How does a protein grip a surface where charged side chains, exposed backbone and greasy patches lie side by side? Each polar group it covers gives up water and needs a partner in return, while each nonpolar patch needs a matching shape. That is the problem posed by this site on a Nif11 domain-containing protein from Treponema, and our binder is a nanobody of 123 residues.

Here is the target: MEIKDFINTIGYDGNSAIVDKARLSKNSNKNLDQLLEAGAFRAAAAYAVYTESEEDLQKVADEYNKISYSNYKKEQIKRLFGVSKVEVKKKLVW

And here is the starting nanobody: EVQLLESGGGEVQPGGSLRLSCAASGFPVSNNLMSWYRQAPGKQREWVSTIKPDGSTYYAESVKGRFTISRDNAKNTLYLQMSSLRAEDTAVYYCATEVEIYRYGRDYWFFYWGQGTLVTVKP

The two are predicted to dock like this:
């Protein structure tokens, strides 16, 4: 699954990724910094999970904590935004 | 302040029905993609159903034909009507959405979950 699909996934049905069409058109070509600048925190968290980058996870946590007046650790980001890397066989764009 | 409050869970026999509610405040449900998720003990949270602002509805294959997502825009409430319930439907059910919040001169998309409501289908 490509990163543009992963960052715009709203959920999984077995091995199928459910991708939101509106989010896909809005965010598909943004890197992490661009997603954070756009305020798209869940997509940014998904980006960091896809790249498996601890530095990117920390960056998401830092920016989210600043804006939301929170103190989440980078290890909490996946659960906070409901993102996890899942092996998929197909995507459904809705 | 954005809040989501799930209710309507309980114990039910196999084949029974329940209606879950998600009372929303701080944003209009009609303008947002609204979803139901569930988490059974020892399992990862899984997607159940979604309703989009245009009224389009979507369901996981395991619940298709048995569950119906709907909303009442006047009451600002999301619903999940569950029927033909099975033991594998036992889980805590959550509603979730992203809300655009203006802060520091910019728009940010905050993701919210409710606290959940427990559905137990007795064996």
């Amino acid at each position: 699954m490509e990163i543009k699909d992963f960052i715009n996934t709203i959920g999984y049905d077995g091995n199928s990724a459910i991708v939101d069409k509106a989010r896909l058109s809005k965010n598909s070509n943004k890197n992490l910094d661009q997603l954070l600048e756009a305020g798209a925190f869940r997509a940014a968290a998904a980006y960091a999970v896809y790249t498996e980058s601890e530095e990117d996870l920390q960056k998401v946590a830092d920016e989210y904590n600043k804006i939301s007046y929170s103190n989440y650790k980078k290890e909490q980001i996946k659960r906070l935004f409901g993102v996890s890397k899942v092996e998929v066989k197909k995507k459904l764009v809705w | 302040e954005v809040q989501l409050l799930e209710s309507g869970g309980g114990e039910v026999q196999p084949g029974g029905s329940l209606r879950l509610s998600c009372a929303a405040s701080g944003f209009p449900v009609s303008n947002n993609l609204m979803s139901w998720y569930r988490q059974a003990p020892g399992k990862q949270r899984e997607w159940v159903s979604t309703i989009k602002p245009d009224g389009s509805t979507y369901y996981a294959e395991s619940v298709k034909g048995r569950f119906t997502i709907s909303r009442d825009n006047a009451k600002n409430t999301l619903y999940l009507q569950m029927s033909s319930l099975r033991a594998e439907d036992t889980a805590v059910y959550y509603c979730a959405t992203e809300v655009e919040i203006y802060r520091y001169g910019r728009d940010y998309w905050f993701f919210y979950w409710g606290q959940g409501t427990l559905v137990t289908v007795k064996p």

The structures are all computed, so every effect on binding is a prediction rather than a measurement. Numbering runs sequentially along each chain, without an antibody scheme.

At the outset, the nanobody's CDR3 loop lies against the target's helices, while CDR2 and part of the framework meet its strands. Each design is made from the best one so far, which we call the parent.

We begin in CDR3 with E to H at position 98, where the glutamate forms a salt bridge with target R23. Predicted binding is far weaker. The histidine cannot be placed with confidence, so we cannot read its contacts. A mostly neutral ring is probably a poor replacement for a negative charge facing arginine.

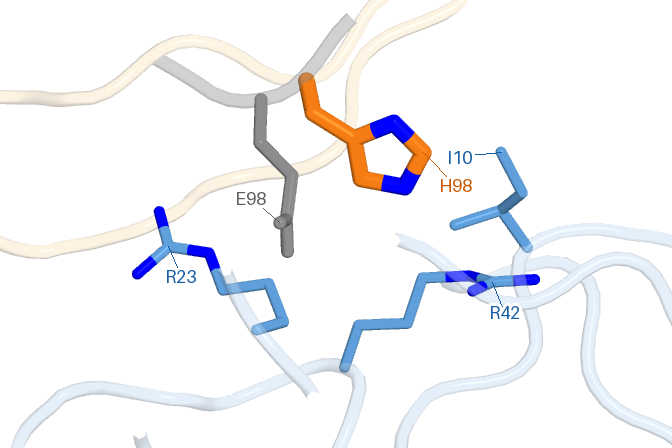
E to H at position 98, with the old side chain in gray, the new one in orange, and target I10, R23 and R42 in blue. Only one of the repeated predictions is pictured each time, with dashes for its possible hydrogen bonds; the discussion ignores those that don't recur across predictions.

Over in CDR2, take Y to T at position 58. The tyrosine rests against target W94. This design comes out ahead in the prediction and becomes the parent. Threonine still meets W94; elsewhere, binder Q44 gains a hydrogen bond to target S84, and binder W47 loses contact with target W94. Perhaps a side chain smaller than tyrosine lets the surfaces settle together more comfortably.

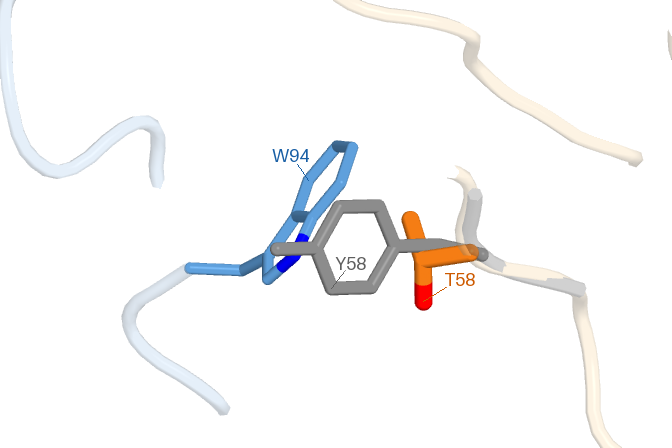
Y to T at position 58, beside target W94.

Now consider a pair in CDR3, D to P at position 107 and W to D at position 109. The old aspartate only grazes target A38 and G39, while the tryptophan lies against G39 and shares a backbone hydrogen bond with it. The modelled interface improves, and both substitutions carry forward.

Proline remains at the fringe, and D109 keeps the backbone bond without the packing. Binder R103 and F110 gain contacts with target I67 and Y64, respectively, while binder R106 stops packing against target E37. Proline may steady the loop, and aspartate may suit the nearby target R23 and K26, but we cannot divide the credit.

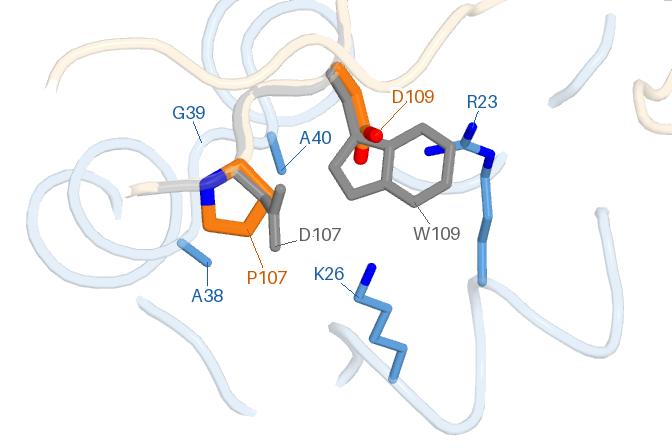
D to P at position 107 and W to D at position 109, with target R23, K26, A38, G39 and A40.

The next design combines R to F at position 103 with R to I at position 106. R103 leans on target I67 and hydrogen bonds to its backbone, and R106 bonds to the backbone of target E37. The design scores far below the parent. Phenylalanine still touches I67, but isoleucine hardly reaches the target, and both hydrogen bonds disappear. Binder Y104 also loses its hold on target I67 and Y69. Removing hydrogen bond donors is a plausible cause, though either substitution could dominate.

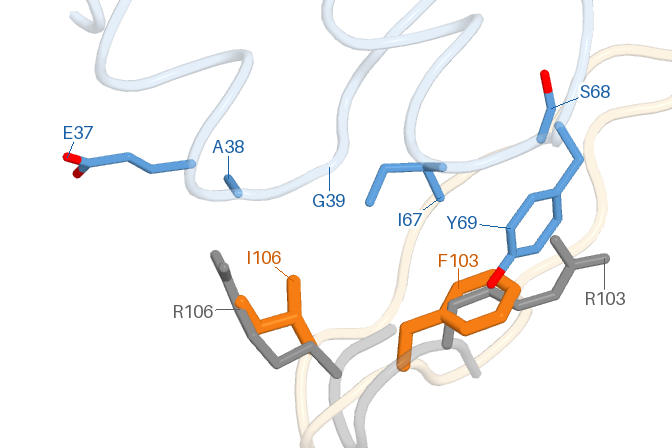
R to F at position 103 and R to I at position 106, near target E37 to G39 and I67 to Y69.

What about R to Q at position 103 alone, replacing the arginine that packs and bonds at target I67? Predicted binding is essentially unchanged, and the parent stays. Glutamine preserves the packing without the hydrogen bond, which suggests that neither this bond nor the positive charge contributes much.

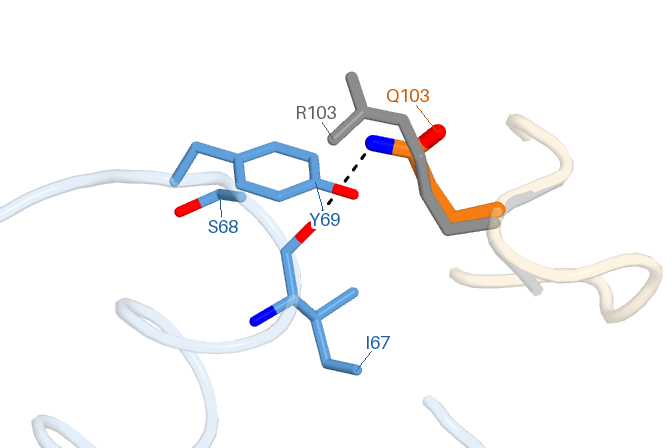
R to Q at position 103, alongside target I67, S68 and Y69.

We turn to the aromatics, with Y to W at position 104 and F to Y at position 111. Y104 touches target I67 and hydrogen bonds to target Y69, while F111 sits against target R42 and F81. The prediction puts this design about level with the parent, which we keep. Tryptophan packs against I67 and Y69 without the hydrogen bond, and the new tyrosine retains both of phenylalanine's partners. Each position seems to accept another ring, although opposing effects could be cancelling.

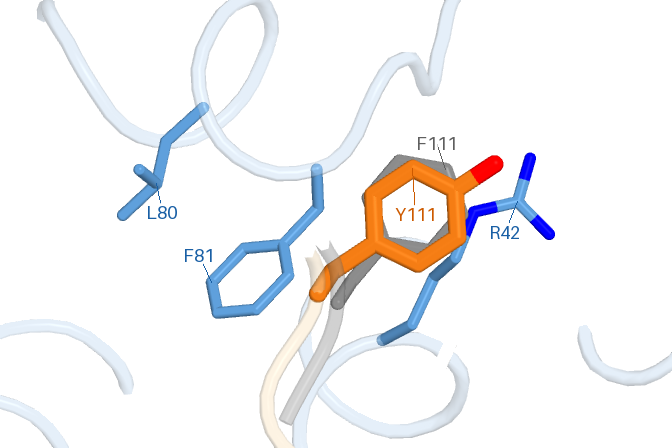
F to Y at position 111, with target R42, L80 and F81.

Another pair is Y to W at position 108 and F to I at position 110. The tyrosine covers target G39, F41 and I67, and the phenylalanine meets target Y64, I67 and S68. Here the modelled interface deteriorates. Tryptophan keeps the tyrosine's partners, whereas isoleucine touches F41 and Y64 and no longer reaches I67 or S68. That points toward the lost ring at position 110, but the added bulk at 108 could also matter.

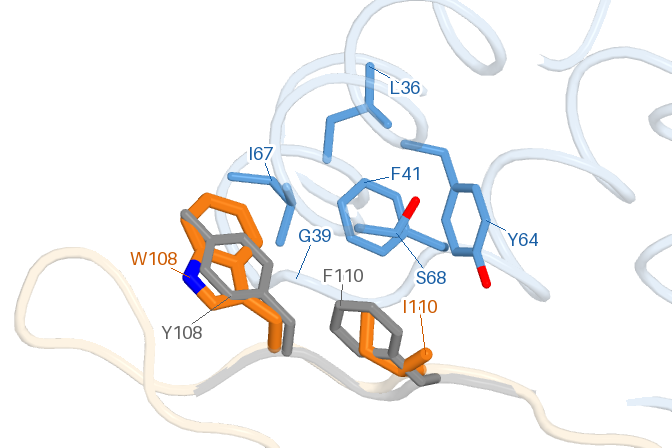
Y to W at position 108 and F to I at position 110, among target G39, F41, Y64, I67 and S68.

Next comes R to P at position 106, where the arginine donates a hydrogen bond to the backbone of target E37. This design falls far behind in the prediction. Proline makes no lasting contact with the target. Binder R103 loses its packing with target I67, and binder Y104 its bond to target Y69, although binder T50 gains contact with target I10 and binder K52 a salt bridge to target D20. The arginine probably anchors this stretch of loop, and proline may distort it as well.

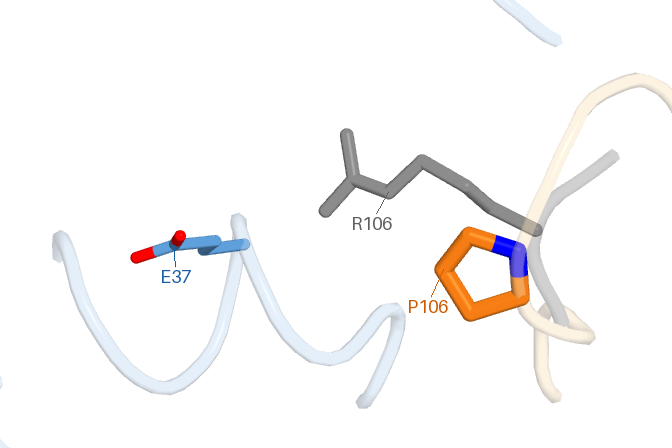
R to P at position 106, next to target E37.

Take Y to D at position 108, replacing the ring that lies over target G39, F41 and I67. Predicted binding is much weaker. Aspartate touches the same residues, while binder Y104 slips away from target I67. An unchanged set of neighbors can hide very different chemistry: a carboxylate on this largely nonpolar patch likely sheds water with little compensation.

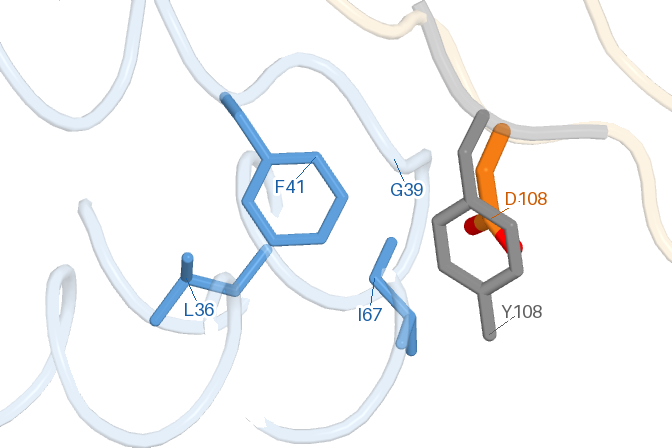
Y to D at position 108, with target L36, G39, F41 and I67.

With F to L at position 111, we change the residue resting on target R42 and F81. The design scores below the parent. Leucine reaches both partners, but binder F110 loses target Y64 and binder W113 loses target G82, while binder Y104 gains packing with target Y69. Since tyrosine appears tolerated here, a flat ring may fit against arginine and phenylalanine better than a branched chain does.

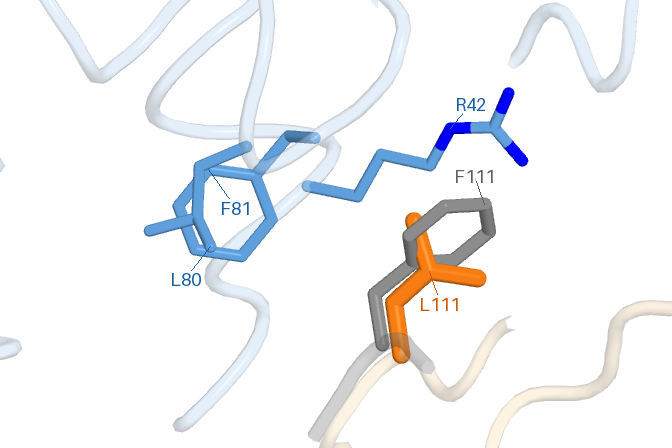
F to L at position 111, beside target R42, L80 and F81.

Now we have P to G at position 107 together with D to G at position 109. Proline skims target A38 and G39, and aspartate bonds to G39 through its backbone. The prediction hardly moves, so the parent remains. The glycines reproduce those contacts, as a backbone bond needs no side chain. Apparently neither proline's rigidity nor aspartate's charge is indispensable, at least when both go together.

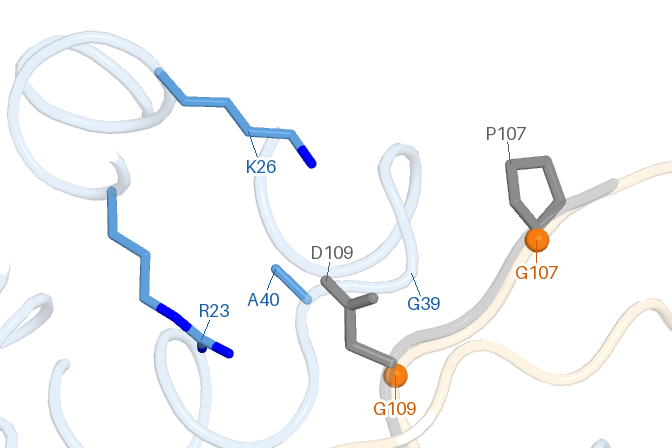
P to G at position 107 and D to G at position 109, near target R23, K26, G39 and A40.

Consider R to Y at position 103, where arginine touches target I67 and bonds to its backbone. Predicted binding is weaker. Tyrosine lies against target I67 and Y69 without that bond, and binder Y104 loses contact with I67. Glutamine gives up the same bond at no evident cost, so the likelier trouble is a bulky ring displacing its neighbor.

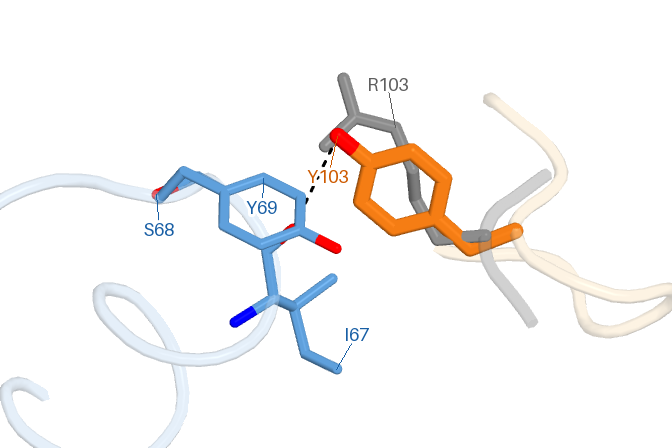
R to Y at position 103, with target I67, S68 and Y69.

The next substitution is D to T at position 109, whose backbone pairs with that of target G39. It comes out behind in the prediction. The bond survives, and binder E98 even gains contact with target R42, so the contacts do not explain the result. Given that glycine seems acceptable, threonine's branching close to the backbone may suit the loop's shape poorly.

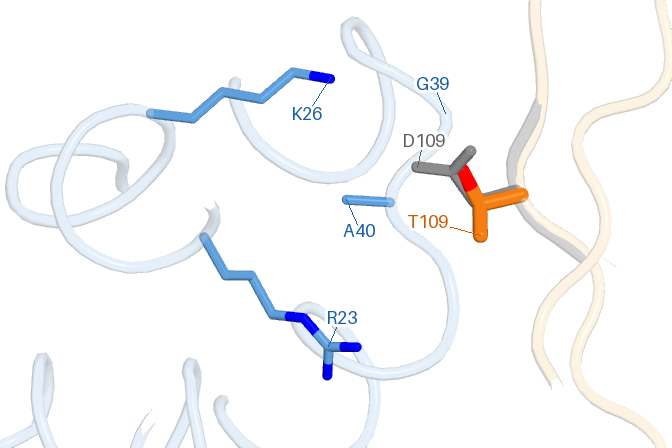
D to T at position 109, alongside target R23, K26, G39 and A40.

Now combine R to Y at position 103 with D to E at position 109. The arginine packs and bonds at target I67, and the aspartate has its backbone bond to target G39. The modelled interface deteriorates. Glutamate keeps that bond and forms salt bridges with target R23 and K26. Tyrosine touches I67 without a hydrogen bond, and binder Y104 again loses I67. Because this tyrosine is unfavorable alone, it may account for the decline, leaving glutamate's own effect uncertain.

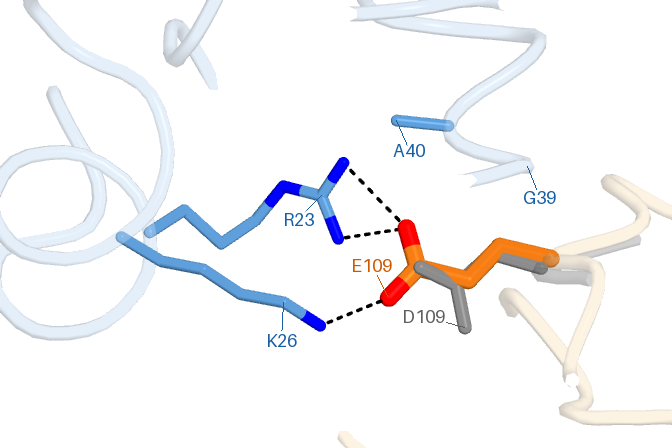
D to E at position 109, with target R23, K26, G39 and A40.

Back in CDR2, we have S to W at position 56, where serine only brushes target W94. This design scores below the parent. For all its size, tryptophan makes no more than glancing contact with W94. The contacts offer no clear cause, though the added bulk seems to buy no useful packing.

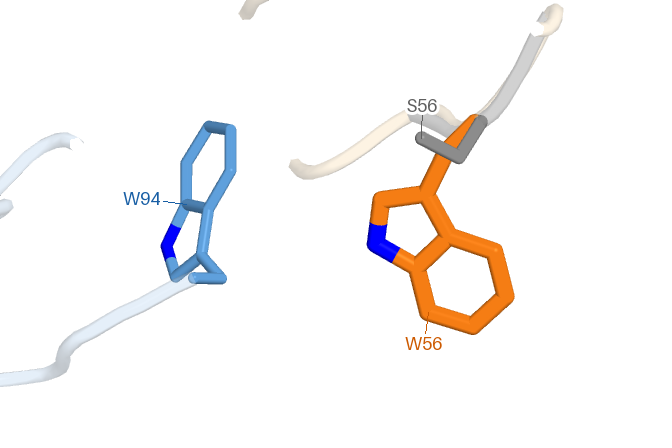
S to W at position 56, near target W94.

Close by is T to L at position 58, where threonine sits against target W94. Predicted binding is stronger, and this design becomes the parent. Leucine keeps W94 and extends to target I18 and L92. Binder E98 also gains packing with target R23, while binder A60 loses contact with target D13. A medium-sized nonpolar chain probably fills this hydrophobic patch better than either tyrosine or threonine.

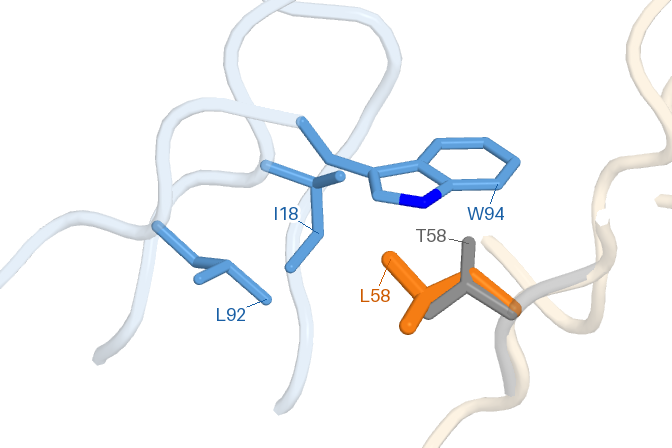
T to L at position 58, among target I18, L92 and W94.

That design is the best overall. Relative to the start, it carries Y to L at position 58, D to P at position 107 and W to D at position 109. Its predicted binding is far stronger, and its interface is modelled with confidence.

Here is its sequence: EVQLLESGGGEVQPGGSLRLSCAASGFPVSNNLMSWYRQAPGKQREWVSTIKPDGSTLYAESVKGRFTISRDNAKNTLYLQMSSLRAEDTAVYYCATEVEIYRYGRPYDFFYWGQGTLVTVKP

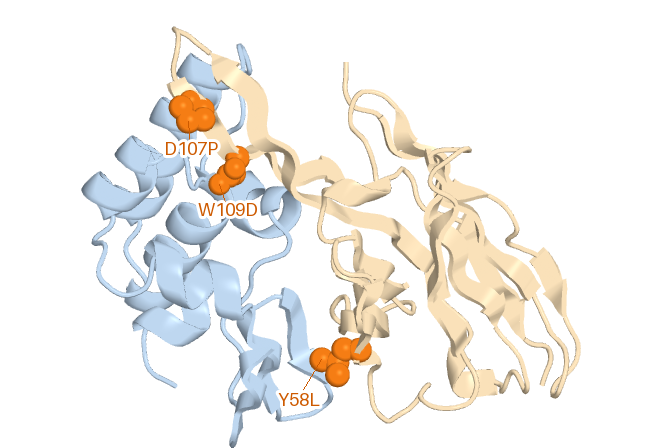
The whole final complex, with the target in pale blue, the binder in pale orange and the side chains that differ from the start as orange spheres.

So what does this target want from a binder? On the strands, the predictions favor leucine at position 58 against target I18, L92 and W94, alongside the untested contacts of binder Y37, W47 and K52. On the helices, they favor glutamate at 98 facing target R23, arginine at 106 reaching the backbone of target E37, and aromatic rings at 108, 111 and probably 110.

Position 109 supplies a backbone bond to target G39. Its aspartate also forms salt bridges with target R23 and K26 in the final model, although glycines at both 107 and 109 do about as well.

The predictions argue against losing the acid at 98 or the arginine at 106, placing a negative charge at 108, and putting threonine at 109 or tryptophan at 56. They also disfavor a ring at 103, where arginine or glutamine leaves binder Y104 free to rest against target I67.